# Varying a nanobody against the iron transporter FeoA

The starting design was a nanobody (VHH) of 119 residues, and it had no well-defined position on its target, the iron transporter FeoA from Gammaproteobacteria. Every structure and ranking here came from computed predictions of the interface, with no affinity measured.

Target sequence: MLILSDLRAGDIGRVCGYYTGNIFYRQKLLAMGLVPNTQFLVIRKAPLGDPIQIQVRNFYLILRKDEAMQLIIEQVFG

Starting nanobody: EVQLVESGGGLVQPGRSLTLSCAASGFTVSSFWMGWYRQAPGKQRELVAAIGLEITYYADSVKGRFTISRDNAKNSIYLQMNSLRPEDTALYYCARVRRIFTEGSDAVWGQGTQVTVSS

The two are predicted to dock like this:
Amino acid sequence: MLILSDLRAGDIGRVCGYYTGNIFYRQKLLAMGLVPNTQFLVIRKAPLGDPIQIQVRNFYLILRKDEAMQLIIEQVFG
Amino acid sequence: EVQLVESGGGLVQPGRSLTLSCAASGFTVSSFWMGWYRQAPGKQRELVAAIGLEITYYADSVKGRFTISRDNAKNSIYLQMNSLRPEDTALYYCARVRRIFTEGSDAVWGQGTQVTVSS
Repeated sequence: MLILSDLRAGDIGRVCGYYTGNIFYRQKLLAMGLVPNTQFLVIRKAPLGDPIQIQVRNFYLILRKDEAMQLIIEQVFG
Repeated sequence: EVQLVESGGGLVQPGRSLTLSCAASGFTVSSFWMGWYRQAPGKQRELVAAIGLEITYYADSVKGRFTISRDNAKNSIYLQMNSLRPEDTALYYCARVRRIFTEGSDAVWGQGTQVTVSS
């Protein structure tokens, strides 16, 4: 099972779910619009792996490492 | 066999528009990430625009001027280039890509179509 921090810039992913260990992270990710089946493009990752910028449809989101570790994803290949 | 054929390049004056076309065969364009890339003399090939299932991406230098689109019935992608500048002069390539930032990817490339913006 992959998490968002496993992806590289230019990779495409889809949200599968969330780790259940922290309800506040789940609520935060949902509030950002990262609901199940949402596709996203990894735009960049800072050198330390934090922050991570992704694109969802027509807007960008910035995630911290601790947020990105909670997001369960699958990699989308063309 | 997988093939990409670009067309629509030419010589145009600054401020004018061109539409590039890329006809694909041997695969379905809607099933893959497709992109337009360009290479100016003495420079590295750079991403211009990409289109996936639900996402379009544009390089900062072309946002608001260029539009990528896909026509599934014609198995083709397009690049509408408006407000062209001399800096847009390059050989433009259509590509099928696994990653849009093409760092050693398994991309399939077309032959390229030349766009020259000059007075």

Residues are numbered sequentially along each chain, without an antibody numbering scheme, and CDR1, CDR2 and CDR3 are the nanobody's variable loops. Each round made one change to the incumbent, the best design so far, and compared the variant with it.

## Round 1: F32P

Proline replaced Phe32 in the binder's CDR1. With the starting design's placement uncertain, the phenylalanine had no identifiable partner on FeoA. The variant ranked about the same. It could not be placed reliably either, leaving no contacts to interpret, and the starting design remained the incumbent.

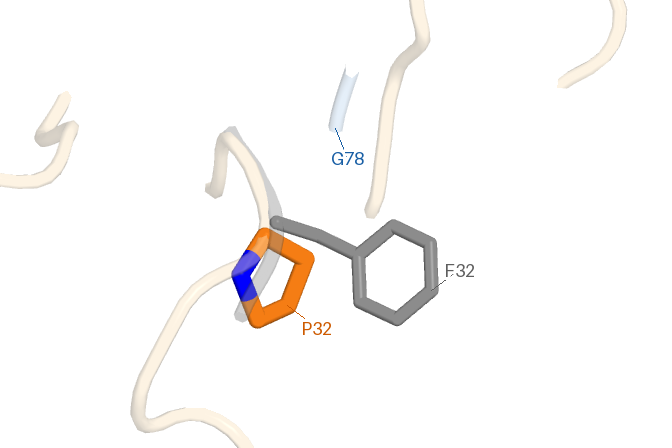
F32P near target Gly78, with the old side chain in gray, the new one in orange and the target's residues in blue. Dashes in these pictures mark polar contacts in a single prediction; a bond that most other predictions lack is treated as absent in the text.

## Round 2: I100L

In CDR3, Ile100, whose contacts were likewise unknown, became its isomer leucine. This design was predicted to bind better and became the incumbent. The nanobody now had a defined pose, in which Leu100 formed a backbone-to-backbone hydrogen bond with target Gly10 and rested against target Ile12 and Leu41, all strand residues. Leucine branches one carbon farther from the backbone than isoleucine, which may have let it fit this hydrophobic patch while the two backbones paired.

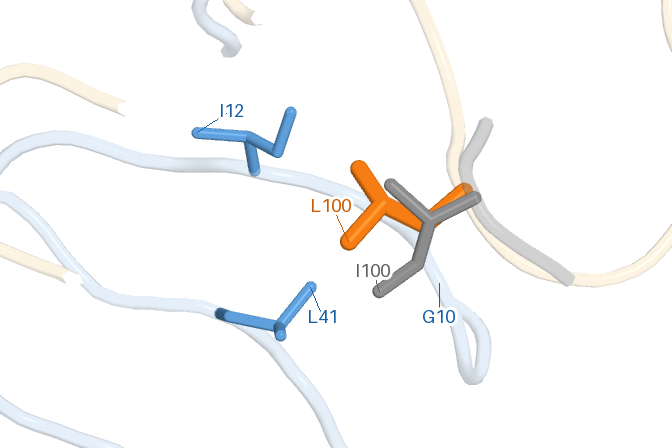
I100L with target Gly10, Ile12 and Leu41.

## Round 3: F32V

The binder's Phe32, now lying against Gly78 at the target's C-terminus, was changed to valine. The modelled interaction was essentially unchanged, and phenylalanine stayed. Val32 touched the same glycine, suggesting that this contact did not require an aromatic ring.

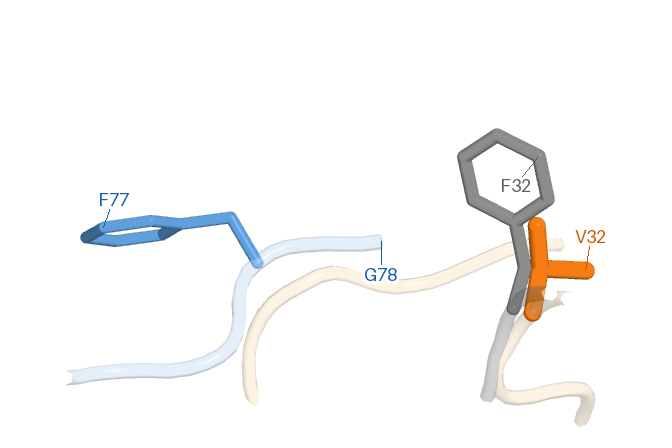
F32V beside target Phe77 and Gly78.

## Round 4: S31T

Ser31 in CDR1, which only grazed target Gly78, gained a methyl group by becoming threonine. The ranking hardly moved, so the change was not kept. Thr31 made the same marginal contact, and its extra methyl probably had little surface to bury against.

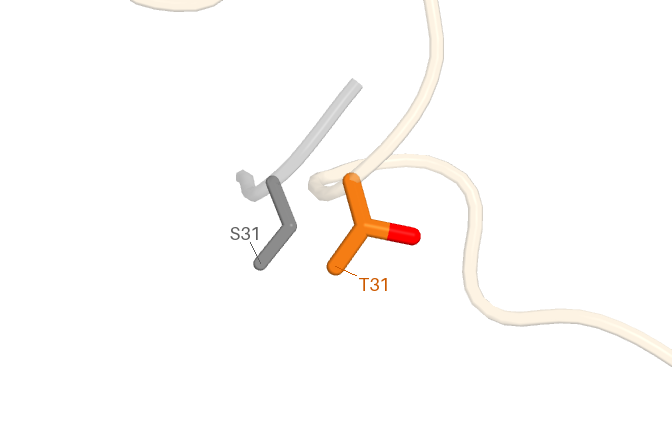
S31T, with no target residue close enough to be drawn.

## Round 5: L100K

Lysine took the place of the binder's Leu100, which had paired with the backbone of target Gly10 and touched target Ile12 and Leu41. The variant ranked far lower, and leucine was retained. No dependable pose remained. Lysine can in principle make the same backbone bond, so the likely problem was its side chain, whose charge would be costly to strip of water beside two hydrophobic residues.

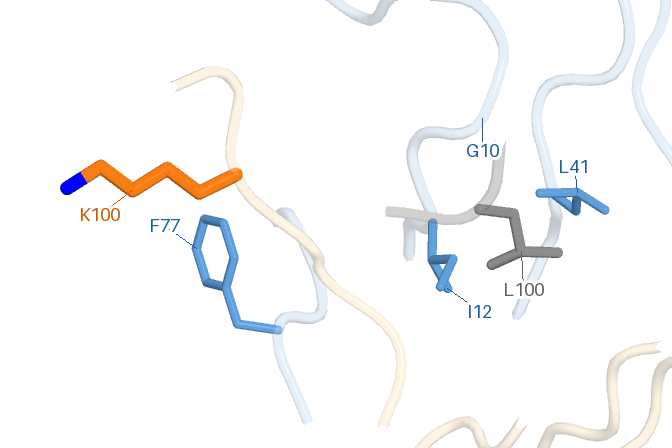
L100K laid onto the earlier design's pose, with target Gly10, Ile12, Leu41 and Phe77.

## Round 6: F101R

Phe101 in CDR3, which covered target Ala9, Gly10 and Ile43, was changed to arginine. The two designs were predicted to bind about equally well, and the incumbent stood. Arg101 formed a salt bridge with target Asp11 and lay against target Arg8, bringing two positive charges together, while a similar close approach between binder Arg99 and target Arg8 disappeared. The design seems to have traded nonpolar contact for an electrostatic arrangement of similar worth.

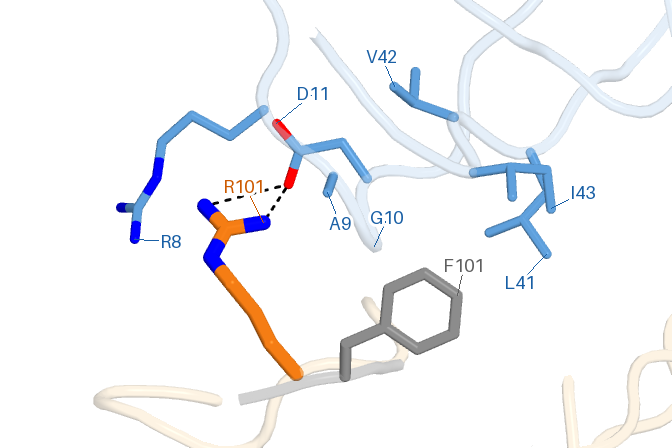
F101R among target residues including Arg8, Ala9, Gly10, Asp11 and Ile43.

## Round 7: R99G

The binder's Arg99 held a salt bridge to target Asp11 while sitting near the positive charge of target Arg8. Changing it to glycine was predicted to weaken binding greatly, so arginine stayed. The variant had no settled position on FeoA. Any relief from charge repulsion was apparently outweighed by the lost salt bridge, and glycine may also have made CDR3 too flexible.

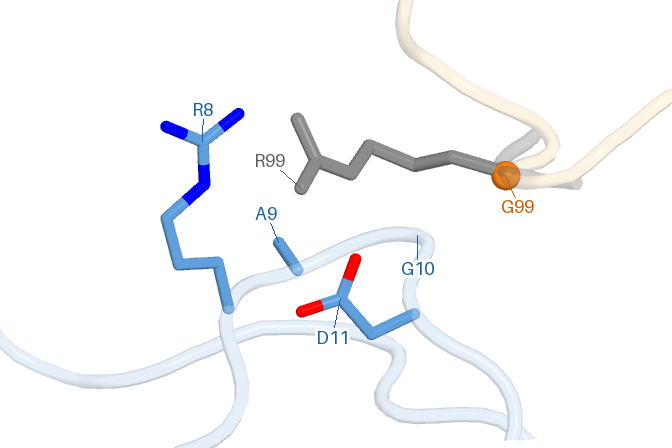
R99G with target Arg8, Ala9, Gly10 and Asp11.

## Round 8: S31N

Asparagine was substituted for the binder's Ser31, at the fringe of contact with target Gly78. The variant ranked level with the incumbent and was set aside. Asn31 also just brushed that glycine. Serine, threonine and asparagine had now behaved alike, as would be expected at the rim of an interface.

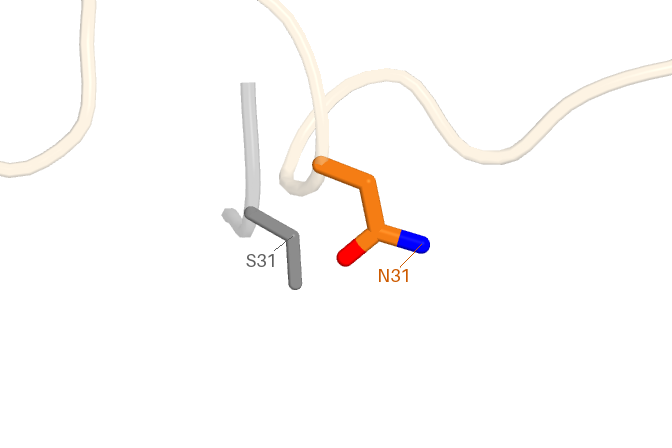
S31N, with no target residue near enough to show.

## Round 9: F101V

Valine replaced the binder's Phe101, the aromatic residue over target Ala9, Gly10 and Ile43. The modelled interaction became much weaker, and the change was dropped. The nanobody could no longer be placed with confidence. Hydrophobicity alone was evidently not enough: short, branched valine probably lacked the reach that phenylalanine and arginine both had.

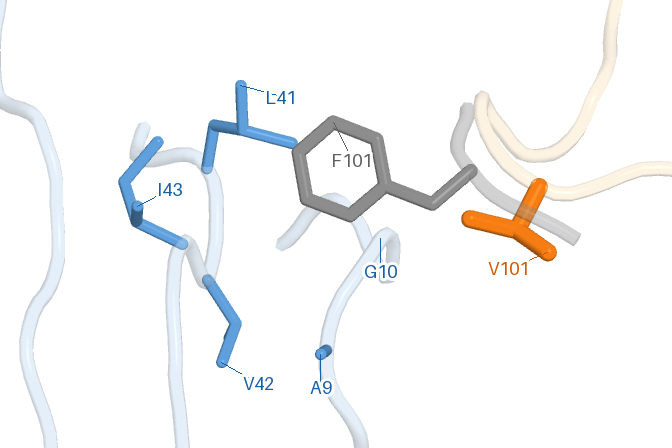
F101V with target Ala9, Gly10, Leu41, Val42 and Ile43.

## Round 10: I55Y

In CDR2, Ile55 nestled against the target's strand residues Gln39, Phe40 and Gln55. With tyrosine there, the design was predicted to bind worse, and isoleucine was kept. The variant's pose was uncertain, so its contacts could not be read. One plausible explanation is that a long, rigid ring with a polar tip did not fit a space suited to a compact aliphatic group.

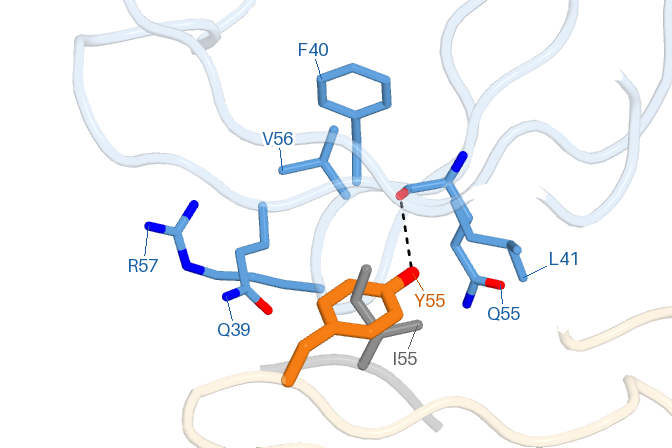
I55Y among target residues including Gln39, Phe40, Leu41 and Gln55.

## Round 11: V97G

Val97 in CDR3, which made only glancing contact with target Phe77, became glycine. This variant ranked lower and was not carried forward. It also lacked a reliable pose, which the loss of so slight a contact does not explain. Valine may instead have braced the base of CDR3, positioning the residues that followed it.

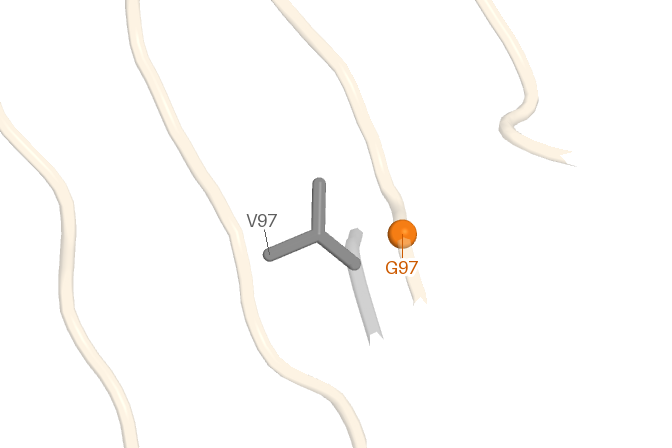
V97G, with no target residue within drawing distance.

## Round 12: F101Q

The binder's Phe101, still against target Ala9, Gly10 and Ile43, was changed to glutamine. Predicted binding was worse, and phenylalanine remained. No clear pose emerged. Glutamine is longer than valine but polar and neutral, so it presumably offered neither the broad nonpolar face of phenylalanine nor the salt bridge with which arginine had compensated.

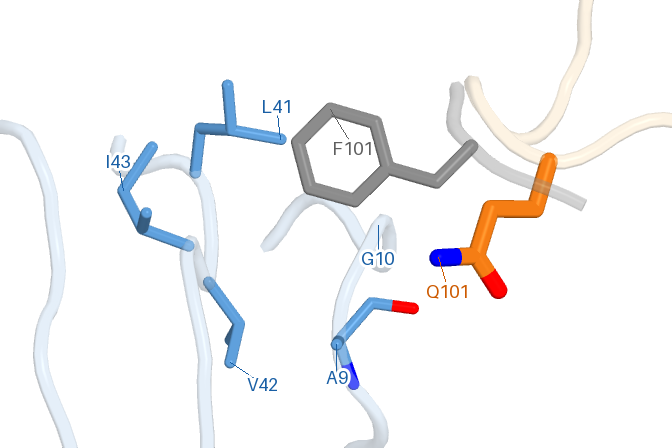
F101Q with target Ala9, Gly10, Leu41, Val42 and Ile43.

## Round 13: R98E

Arg98 in CDR3 leaned on target Phe77, and a change to glutamate reversed its charge. The modelled interaction weakened, leaving the incumbent in place. The variant's position on FeoA was unresolved. Arginine's flat, positive end group can sit favorably against an aromatic ring, whereas a shorter, negative side chain would probably be a poorer partner.

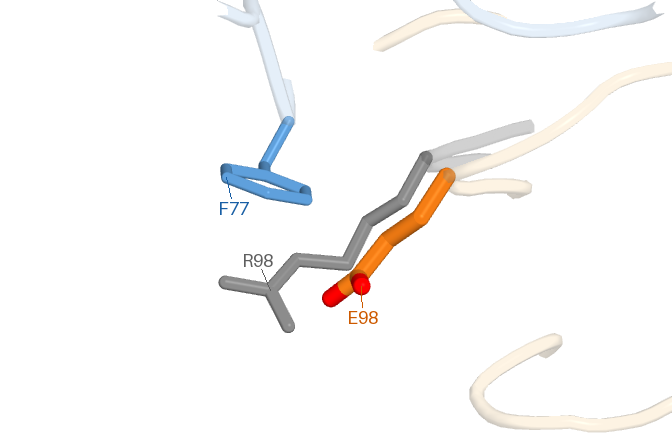
R98E beside target Phe77.

## Round 14: R99H

Histidine replaced the binder's Arg99, the salt-bridge partner of target Asp11 and a close neighbor of target Arg8. The design ranked lower, and arginine was again retained. This variant did keep a defined pose, with His99 hydrogen-bonded to target Asp11. Histidine is shorter than arginine and mostly uncharged at neutral pH, so it probably replaced only part of the interaction, where glycine had replaced none.

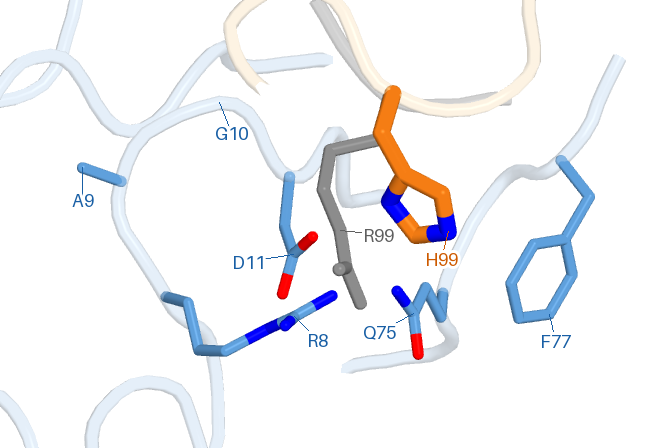
R99H among target residues including Arg8, Ala9, Gly10 and Asp11.

## Round 15: L53G

Leu53 in CDR2, which rested on target Gln39, lost its side chain in a change to glycine. The variant was predicted to bind far better and became the incumbent, carrying I100L with it.

Gly53 itself only skimmed target Ile12, Gln39 and Phe77, and the main gains appeared elsewhere. Binder Glu54 formed a backbone hydrogen bond to target Gln39, while binder Trp33 gained a hydrogen bond to the backbone of target Gly10 and contact with target Leu41. The leucine may have acted as a spacer that held its neighbors off the surface, or glycine may have allowed a backbone shape that other residues disfavor.

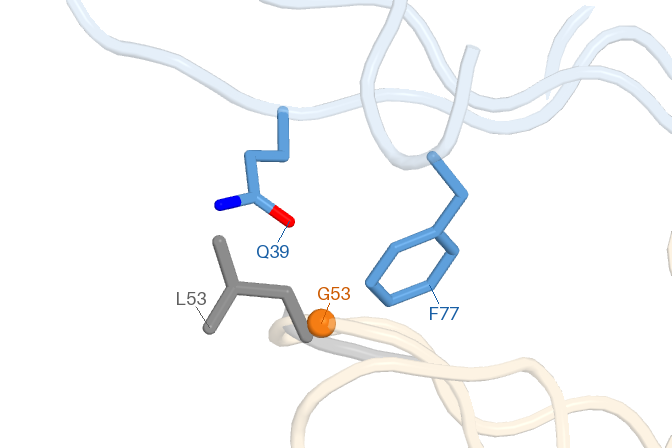
L53G with target Gln39 and Phe77, the old binder laid onto the new pose.

## Round 16: G53D

The binder's new Gly53, in light contact with target Ile12, Gln39 and Phe77, was changed to aspartate. The ranking fell sharply, and glycine stayed.

The pose shifted, leaving Asp53 only faintly in touch with target Gln39, and the contacts that binder Trp33 and Glu54 had just gained were lost. Others appeared: binder Ile55 met target Gln55, binder Arg98 met target Phe77, and binder Arg99 hydrogen-bonded to the backbone of target Ala9. These evidently did not compensate. Since nonpolar leucine and charged aspartate both ranked far below glycine, the position probably depended more on space or backbone freedom than on polarity.

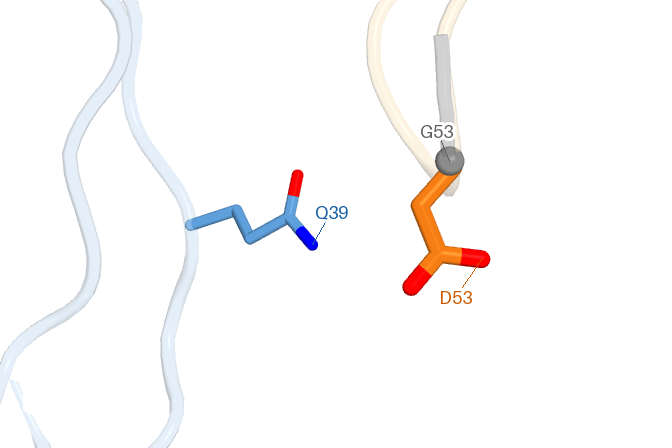
G53D with target Gln39, the old binder laid onto the new pose.

## Round 17: W33L

Trp33 in CDR1 hydrogen-bonded to the backbone of target Gly10 and lay against target Ile12 and Leu41. Changing it to leucine was predicted to strengthen binding, and the variant became the incumbent. Leu33 kept the contact with target Ile12 and reached target Phe77, giving up the hydrogen bond and the contact with target Leu41. The contacts alone do not explain the gain, though a smaller hydrophobic side chain may have fitted more comfortably between the loops and FeoA.

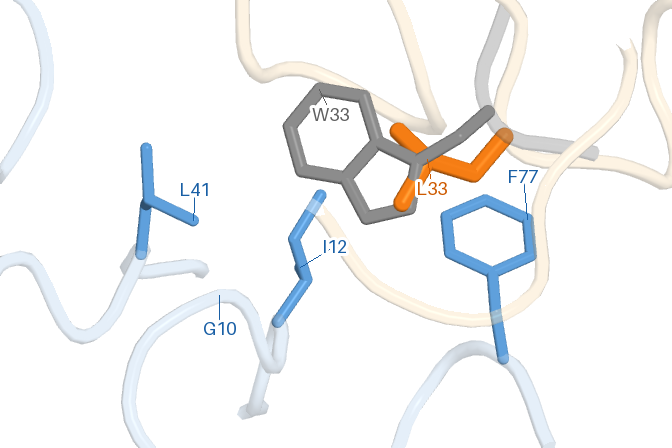
W33L with target Gly10, Ile12, Leu41 and Phe77.

## The resulting design

The best design combined I100L, L53G and W33L. It ranked far higher than the start and had a confidently predicted interface.

Final nanobody: EVQLVESGGGLVQPGRSLTLSCAASGFTVSSFLMGWYRQAPGKQRELVAAIGGEITYYADSVKGRFTISRDNAKNSIYLQMNSLRPEDTALYYCARVRRLFTEGSDAVWGQGTQVTVSS

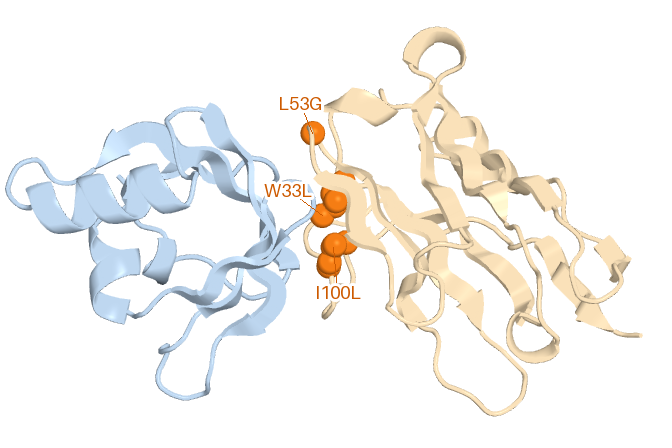
The whole final complex, with FeoA in pale blue, the nanobody in pale orange and the side chains that differ from the start as orange spheres.

## What FeoA wants from a binder

The predictions favored a binder that covered the hydrophobic strand residues Ile12, Leu41 and Ile43 of FeoA and made polar bonds around them. In CDR3, that meant leucine at position 100, paired with the backbone of target Gly10 and touching target Leu41, and arginine at 99, bridging to target Asp11. Binder position 101 suited either phenylalanine, which reached target Ile43, or arginine, which found a salt bridge instead. The binder's Val97 and Arg98 were each preferred to the one alternative tried, although in the final model Arg98 lay against target Gly78 rather than Phe77.

In CDR2, the predictions favored glycine at 53 and compact, hydrophobic isoleucine at 55, which ended up against target Ile12, Gln39, Phe40 and Leu41. Binder Glu54 and Thr56 made backbone hydrogen bonds to target Gln39 and Gln55, respectively. Binder Tyr57 covered target Leu41 and Ile43, and the framework's Lys63 hydrogen-bonded to target Tyr60, but none of these supporting positions was varied. In CDR1, leucine was preferred to tryptophan at 33, while the changes tried at 31 and 32 made little difference.

For predicted binding, the changes to avoid in the binder were lysine at 100, loss of the arginine at 99, charge reversal at 98, glycine at 97, valine or glutamine at 101, and tyrosine at 55. At 53, where both side chains tried ranked far lower, the models favored having none.